The target is an AAA ATPase from the Terrabacteria group, possibly a single domain of it: MIISEVSQGQKAPYSVSGTVLTVGTVAIDLQERQQSVQNVVNVCLDNQLQTMAEGLGAWYVATIVIPPRQRQLTPTGELDEDENEIMTEIGLPLDTNRVELRLWGLPQAYNQESIPEESNEEVSE

The starting binder is a miniprotein of 73 residues: SNMSEAEIKALIEKIGKEILETFKGVDMSEEEFIARAQNFLEAKLSLYGIIPANSGKIAKKLFKEWKKENANQ

Folding the sequences together gives this model.
């Protein structure tokens, strides 16, 4: 994933699990959101600068740029009338390394205690 | 992006109108407005690969317009 910290200040925490990106309290399935064209997903705070949600809002916390679905030309195994290989396009899964996450500084009025802090994982058997 | 100066100016004016509409009726100080407007402007322009050198100056100008609109209620 490409990380861009664009403005000054504390940034929202983020994590990636498989194809799901979590920014603060908002989880976004990046593969589900990938389209044939670039798809931009914003995470914003409300007018009270307290609730973080996907979409447009009063304060931009993060902008997620999801690249277009990659396609691969693959031979069908058949030939056309001119004896050229007939090709088909197959859509590829999302490569999360191509996703950009732009992070903006949180406002000073934002209560960081509203964002769950993740504890260290304990390995148990 | 390969936007002309005229196109960039038009985009900034469009975003400015969005800022005034988004913060319509919201109670805040000059400092609060400028910080929010600056964030909004920078975030929107970033989608076009534009990093404004004067976002704070634009935000201060928008505050004057916003204040005037709220005073006429």
């Amino acid at each position: 994933m490409i990380i861009s910290e664009v403005s000054q200040g504390q940034k929202a925490p983020y994590s990636v699990s498989g194809t799901v990106l979590t920014v603060g309290t908002v989880a976004i399935d990046l593969q589900e959101r990938q389209q044939s064209v670039q798809n931009v997903v914003n995470v914003c705070l409300d007018n009270q600068l307290q609730t973080m949600a996907e979409g447009l809002g009063a304060w931009y916390v993060a902008t997620i740029v999801i690249p277009p679905r990659q396609r691969q030309l693959t031979p069908t195994g058949e030939l056309d009338e001119d004896e050229n290989e007939i090709m088909t396009e197959i859509g590829l899964p999302l490569d999360t390394n191509r996703v950009e996450l732009r992070l903006w500084g949180l406002p000073q009025a934002y209560n960081q205690e509203s964002i769950p802090e993740e504890s260290n994982e304990e390995v148990s058997e | 992006s390969n936007m002309s100066e005229a196109e960039i100016k038009a985009l900034i004016e469009k975003i400015g109108k969005e800022i005034l509409e988004t913060f319509k009726g919201v109670d805040m100080s000059e400092e609060e407005f400028i910080a929010r407007a600056q964030n909004f402007l920078e975030a929107k322009l970033s989608l076009y690969g534009i990093i404004p050198a004067n976002s704070g100056k634009i935000a201060k100008k928008l505050f004057k317009e916003w204040k005037k609109e709220n005073a006429n209620q």

The site combines strands, which carry the target's Val40, Ala58, Trp59, Tyr60, Arg102 and Trp104, with loop residues including Asn47, Leu49 and Gly57. The binder meets it mainly through its second helix. There Ala35, Arg36 and Asn39 lie against the target's Trp59, while Asn39, Phe40 and Ala43 gather around the target's Tyr60. Further along, Ser46 and Leu47 reach the target's Arg102 and Val40 respectively, and from the first helix Phe23 rests on the target's Ala58. All structures here are predictions, and every binding outcome is computed from them rather than measured.

Round one changes the binder's phenylalanine 40 to threonine, alanine 43 to valine and lysine 44 to tyrosine. For this variant, the predicted strength of binding stays about the same. Thr40 still lies against the target's Tyr60, and Val43 against its Tyr60 and Trp104. Tyr44 packs against and hydrogen bonds to Tyr60, which the lysine only grazes, but the combination brings no net benefit. The starting design remains the current lead.

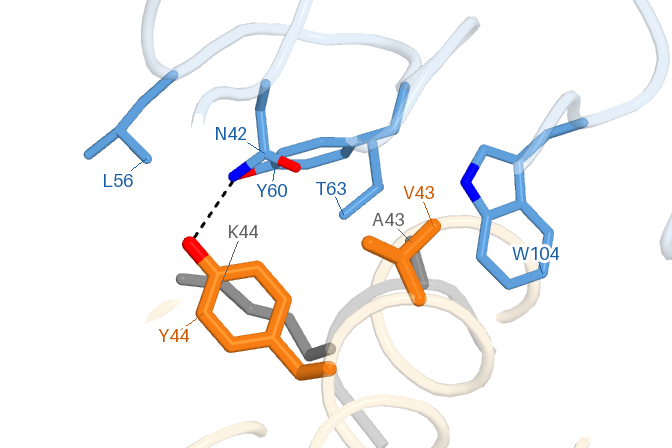
Alanine 43 to valine and lysine 44 to tyrosine near the target's Tyr60 and Trp104, with old side chains gray, new ones orange and target residues blue. Throughout, dashed lines are the polar contacts of just the one model drawn; only those that persist from model to model count as bonds in the text.

Round two changes phenylalanine 23 to asparagine, phenylalanine 40 to threonine and alanine 43 to valine. Predicted affinity stands roughly level with that of the current lead. Asn23 gives up the contact with the target's Ala58, while positions 40 and 43 keep their partners. The binder appears to tolerate losing both aromatic rings, but none of the changes is kept.

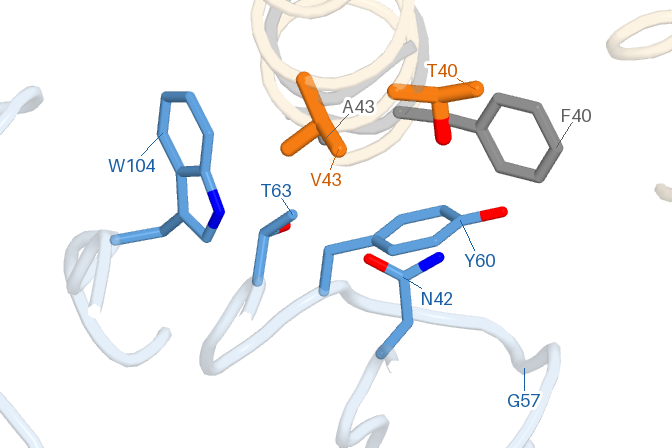
Alanine 43 to valine and phenylalanine 40 to threonine, with the target's Gly57, Tyr60 and Trp104.

Round three makes alanine 43 to valine alone, and the expectation is that binding is essentially unchanged. Either side chain touches the target's Tyr60 and Trp104. There seems to be room for two more methyl groups but little reward for them, and the current lead stays.

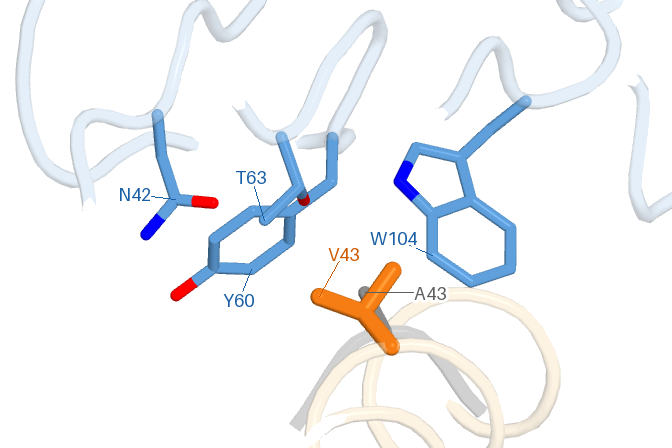
Alanine 43 to valine beside the target's Tyr60 and Trp104.

Round four combines phenylalanine 40 to threonine, glutamate 42 to aspartate and alanine 43 to valine. The predicted strength of binding grows, and all three changes are carried forward. The contacts hardly explain why: positions 40 and 43 keep their partners, and the shorter acid at 42 still skims the target's Trp104 while losing a faint contact with its Ser7. Asp42 is the new ingredient, but it is not tested alone, so the credit belongs to the set.

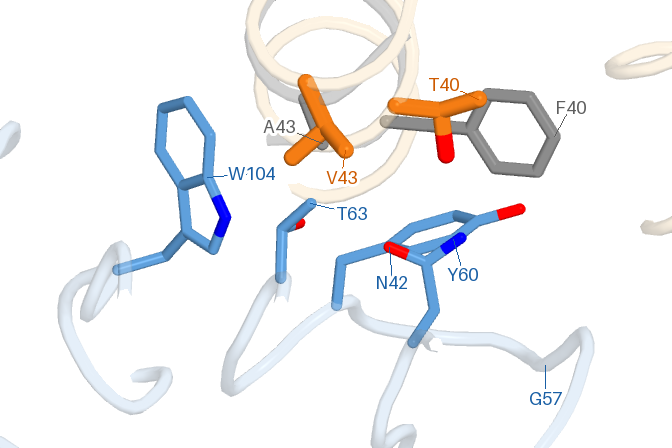
Alanine 43 to valine and phenylalanine 40 to threonine among the target's Asn42, Tyr60 and Trp104.

Round five changes arginine 36 to glutamine. Computed affinity falls far below that of the current lead. The arginine lies along the target's Leu49 and Trp59 and hydrogen bonds to the backbone of its Asn47. With glutamine, the binder cannot be placed reliably. Glutamine can also donate hydrogen bonds, but it probably lacks the reach or charge needed here.

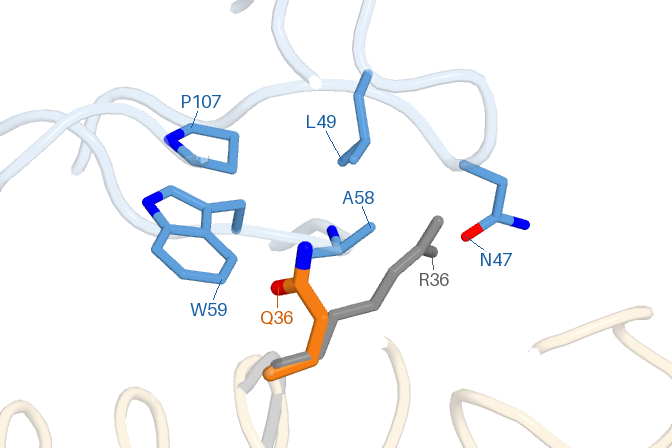
Arginine 36 to glutamine, overlaid on the earlier pose, with the target's Asn47, Leu49 and Trp59.

In round six, lysine 44 to arginine is expected to strengthen binding. In the current lead the lysine already rests against the target's Tyr60, and arginine keeps that contact while adding a hydrogen bond to it. Since the charge is unchanged, the gain plausibly comes from the flat guanidinium group and its wider spread of donors. Arg44 is kept.

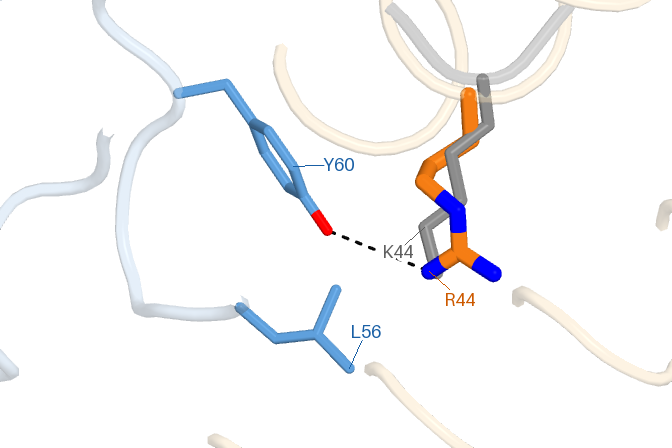
Lysine 44 to arginine beside the target's Leu56 and Tyr60.

Round seven changes arginine 36 to valine, and the modelled strength of binding shrinks sharply. No dependable bound arrangement emerges. Valine's short side chain cannot hydrogen bond to the target's Asn47 and is unlikely to span its Leu49 and Trp59, which suggests that hydrophobic character alone is insufficient.

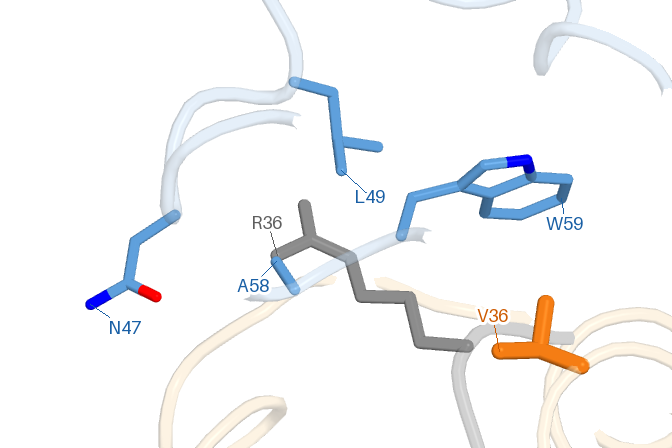
Arginine 36 to valine, with the target's Asn47, Leu49 and Trp59.

Round eight changes phenylalanine 23 to tyrosine. Predicted affinity stands far below that of the current lead. The ring still sits on the target's Ala58, and the residue even gains a hydrogen bond to that alanine's backbone. These contacts do not account for the loss, and they show that an added bond need not improve a prediction.

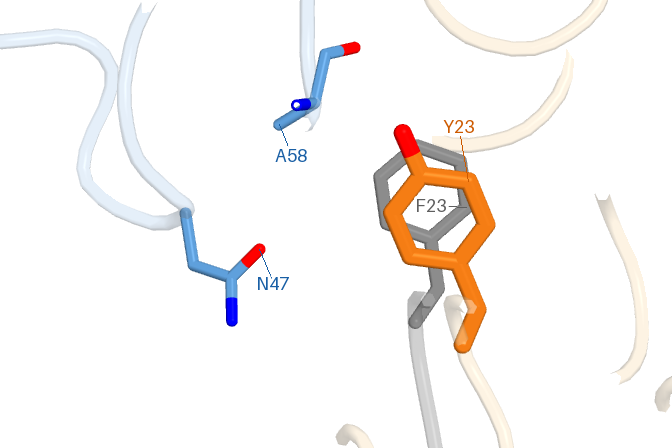
Phenylalanine 23 to tyrosine near the target's Asn47 and Ala58.

In round nine, arginine 44 to glutamate is predicted to weaken binding greatly. The hydrogen bond to the target's Tyr60 disappears, and close packing dwindles to a glancing touch. Glutamate is shorter, oppositely charged and without a side-chain donor, and any of these differences could contribute.

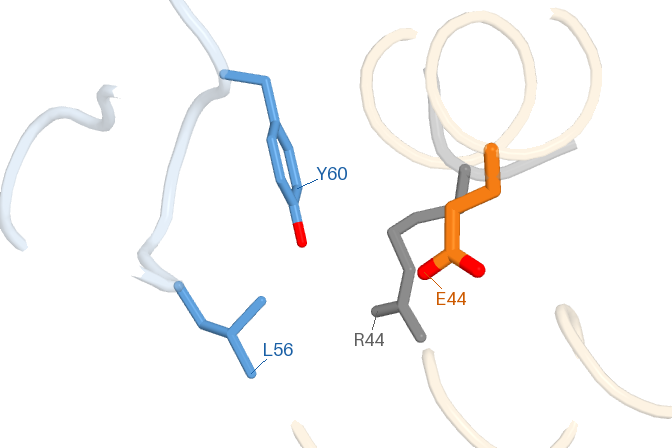
Arginine 44 to glutamate beside the target's Leu56 and Tyr60.

Round ten changes threonine 22 to aspartate in the first helix. For this variant, computed binding strength drops steeply. Thr22 uses its backbone to hydrogen bond to the target's Asn47, whereas Asp22 makes no lasting contact. The effects spread: the binder's Phe23 leaves the target's Ala58, and Arg36 trades the target's Asn47 and Leu49 for Ala58. Although Ser46 gains contact with the target's Trp104, the loop side of the site seems unsettled. Even a backbone contact can depend on the side chain attached.

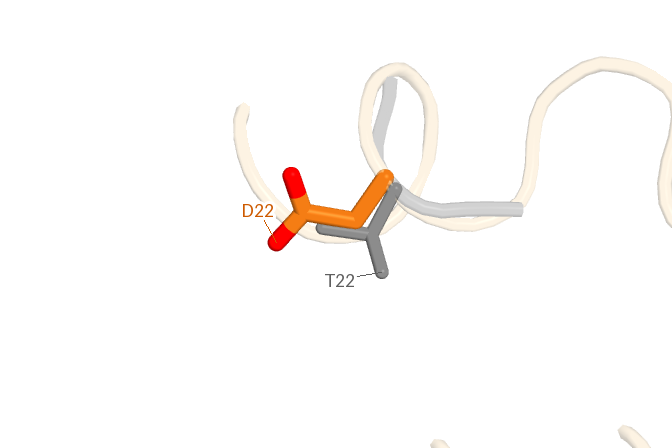
Threonine 22 to aspartate, with the old binder superimposed on the new pose.

Round eleven changes asparagine 39 to leucine, valine 43 to glutamate and leucine 47 to tryptophan. Modelled affinity lies far below that of the current lead, and the binder finds no convincing position. Leu39 lacks an amide to offer the backbone of the target's Tyr60, Glu43 would put a charge against its Tyr60 and Trp104, and Trp47 might crowd its Val40. The blame cannot be divided among them.

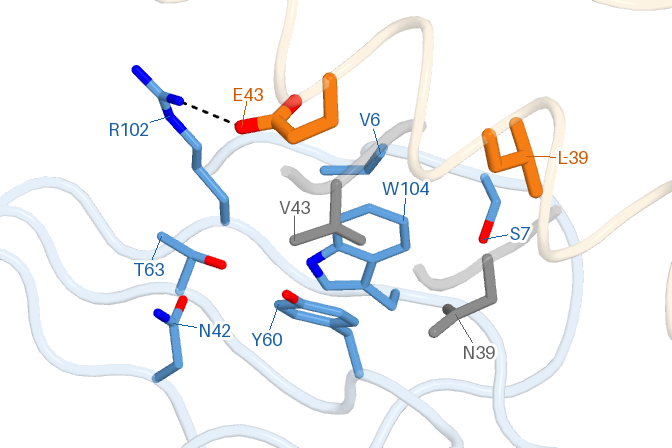
Valine 43 to glutamate and asparagine 39 to leucine, with the target's Tyr60, Arg102 and Trp104.

In round twelve, the expectation is that aspartate 42 to tryptophan weakens binding. The aspartate only brushes the target's Trp104, and the large replacement finds no stable partner. Instead the binder shifts. Thr22 gains contacts with the target's Asn47 and Leu49 as Arg36 loses them, and Ala35 leaves the target's Trp59. A peripheral residue can apparently influence how the whole helix sits.

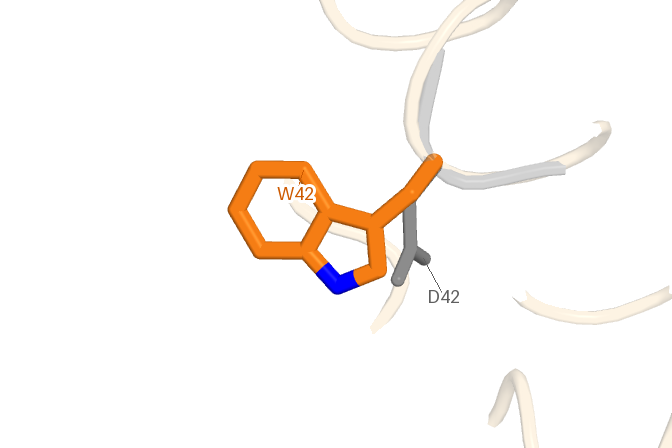
Aspartate 42 to tryptophan, with the old binder superimposed on the new pose.

Round thirteen changes asparagine 39 to isoleucine, and predicted binding strength shrinks drastically. The asparagine nestles against the target's Trp59 and Tyr60 and hydrogen bonds to the latter's backbone. With isoleucine, the binder's placement becomes uncertain. Aromatic neighbours might seem to invite a hydrophobic residue, but the target's backbone probably needs a polar partner.

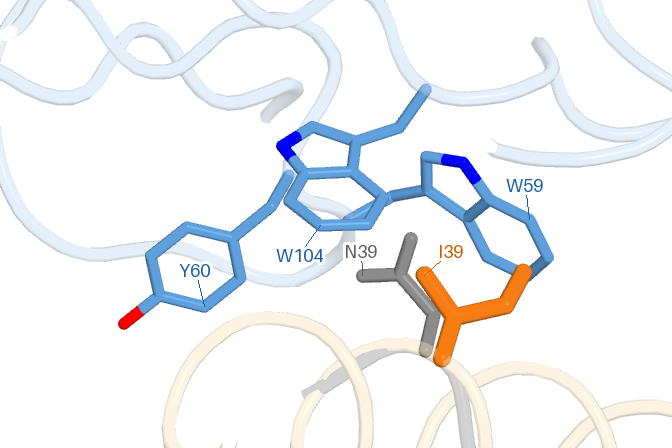
Asparagine 39 to isoleucine, overlaid on the earlier pose, with the target's Trp59, Tyr60 and Trp104.

Round fourteen changes serine 46 to alanine. Computed affinity stands about level with that of the current lead. A hydrogen bond to the target's Arg102 gives way to packing against its Trp104, so either the two are of similar worth or neither matters much. Ser46 stays.

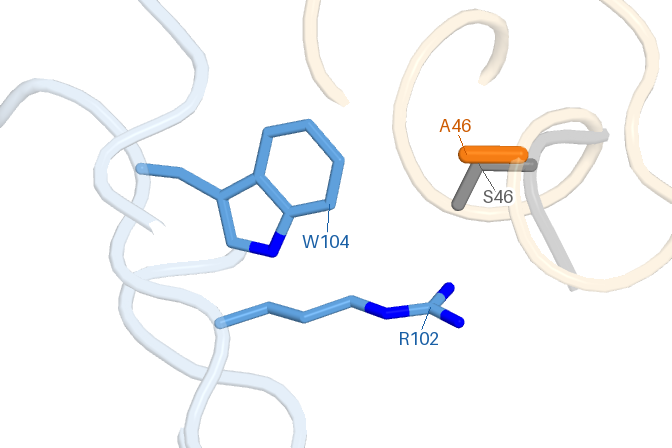
Serine 46 to alanine beside the target's Arg102 and Trp104.

In round fifteen, phenylalanine 23 to asparagine is predicted to strengthen binding. Asn23 only grazes the target's Asn47 and Ala58, but the neighbouring Thr22 now settles against the target's Gly57 and Ala58. Removing the ring may let the first helix fit more closely, which tyrosine would not allow. The same change brings no gain in round two's combination, so its value seems to depend on context. Asn23 joins the current lead.

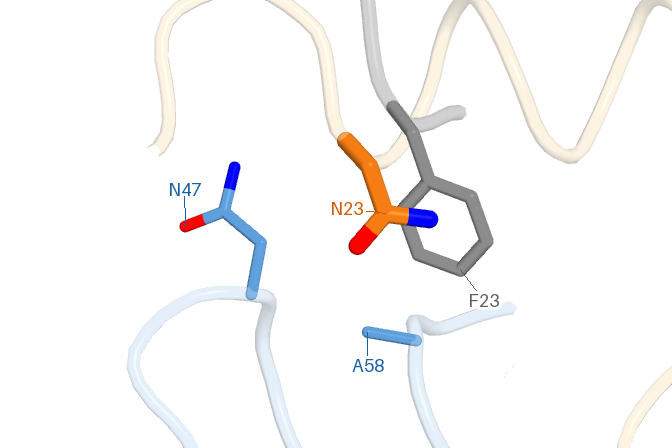
Phenylalanine 23 to asparagine near the target's Asn47 and Ala58.

Round sixteen changes asparagine 39 to glutamate. The expected strength of binding plunges, and no trustworthy complex is predicted. Polarity alone evidently does not suffice beside the target's Trp59 and Tyr60. Together with the isoleucine result, this points to a need for a short, neutral amide that can pair with the target's backbone.

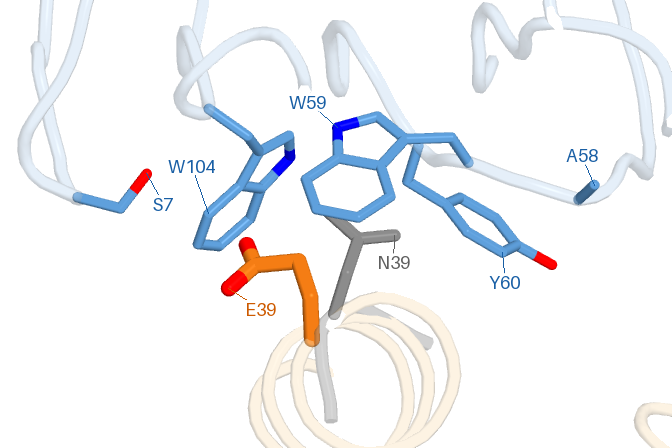
Asparagine 39 to glutamate, overlaid on the earlier pose, with the target's Ala58, Trp59 and Tyr60.

Round seventeen changes arginine 44 to glycine. Predicted affinity sits far below that of the current lead. Position 44 loses its hold on the target's Tyr60, and the binder's Thr22 loses its backbone bond to the target's Asn47, though Ser46 picks up contact with the target's Trp104. Besides removing a useful side chain, glycine may loosen the helix.

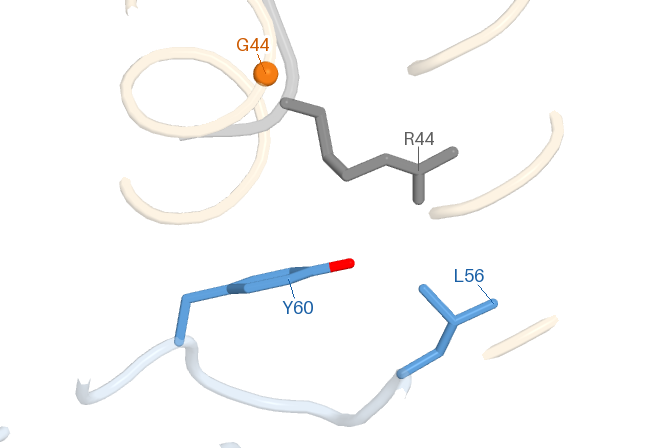
Arginine 44 to glycine beside the target's Leu56 and Tyr60.

In round eighteen, glutamate 32 to aspartate is expected to leave binding much as it is. Neither residue engages the target consistently from this part of the second helix, so it is reasonable that shortening the acid has little effect. Glu32 is retained.

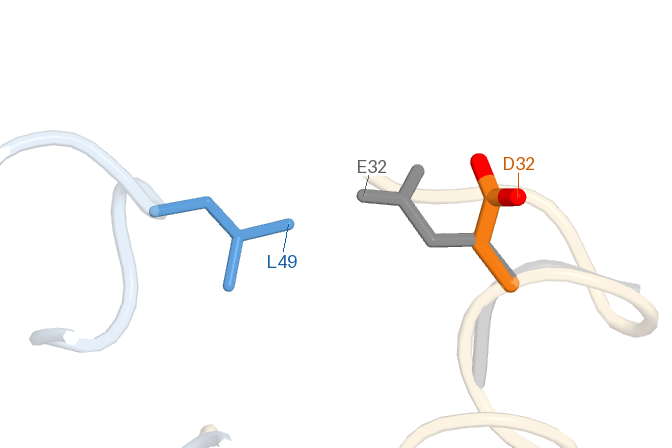
Glutamate 32 to aspartate, with the target's Leu49.

Round nineteen changes arginine 44 to tryptophan, and the modelled strength of binding persists at about the same level. Tryptophan likewise packs against and hydrogen bonds to the target's Tyr60, while the binder's Ser46 regains a bond to the target's Arg102. A flat side chain with a donor may thus matter more here than positive charge. The current lead keeps Arg44.

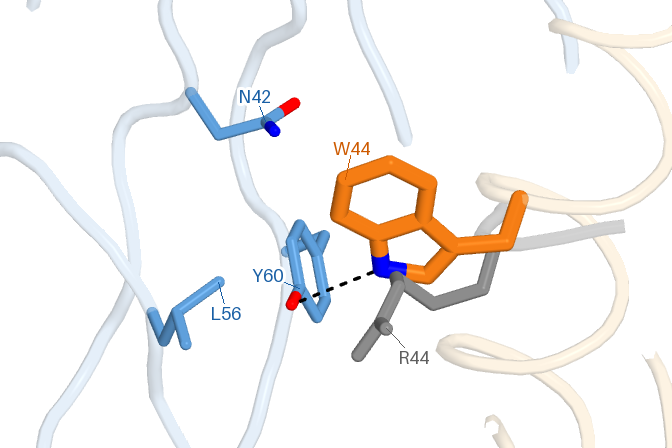
Arginine 44 to tryptophan, with the target's Asn42, Leu56 and Tyr60.

The best design overall is the one from round fifteen: SNMSEAEIKALIEKIGKEILETNKGVDMSEEEFIARAQNTLDVRLSLYGIIPANSGKIAKKLFKEWKKENANQ

It carries Asn23, Thr40, Asp42, Val43 and Arg44 in place of the original residues. Its interface is modelled with confidence, and its predicted binding is far stronger than that of the starting design.

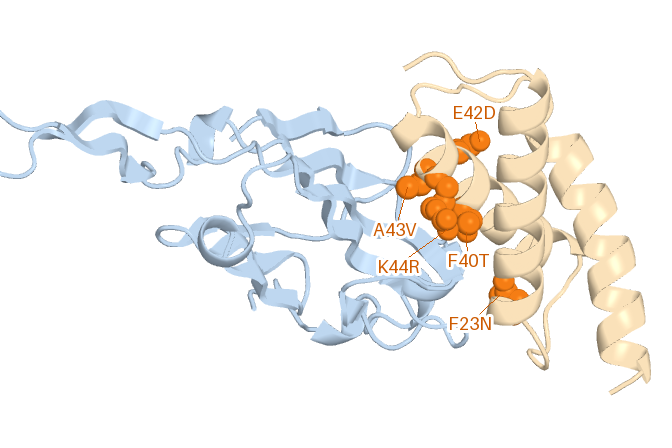
The whole final complex, with the target pale blue, the binder pale orange and side chains that differ from the start as orange spheres.

Against this target, the predictions favor a helix laid across Trp59, Tyr60 and Trp104 and secured by hydrogen bonds to the target's backbone. At binder position 36 they favor arginine, long enough to cover the target's Leu49 and Trp59 and reach its Asn47. At 39 they favor asparagine's small amide, and at 44 a large, flat donor, arginine or tryptophan, against the target's Tyr60. The binder's Thr40, Asp42 and Val43 help as a group. In its first helix, Thr22 with a small asparagine beside it suits the target's loop residues, while positions 32 and 46 tolerate the conservative changes tried.

The predictions disfavor shorter residues at binder position 36, hydrophobic or acidic ones at 39, glutamate or glycine at 44, aspartate at 22, tyrosine at 23 and tryptophan at 42.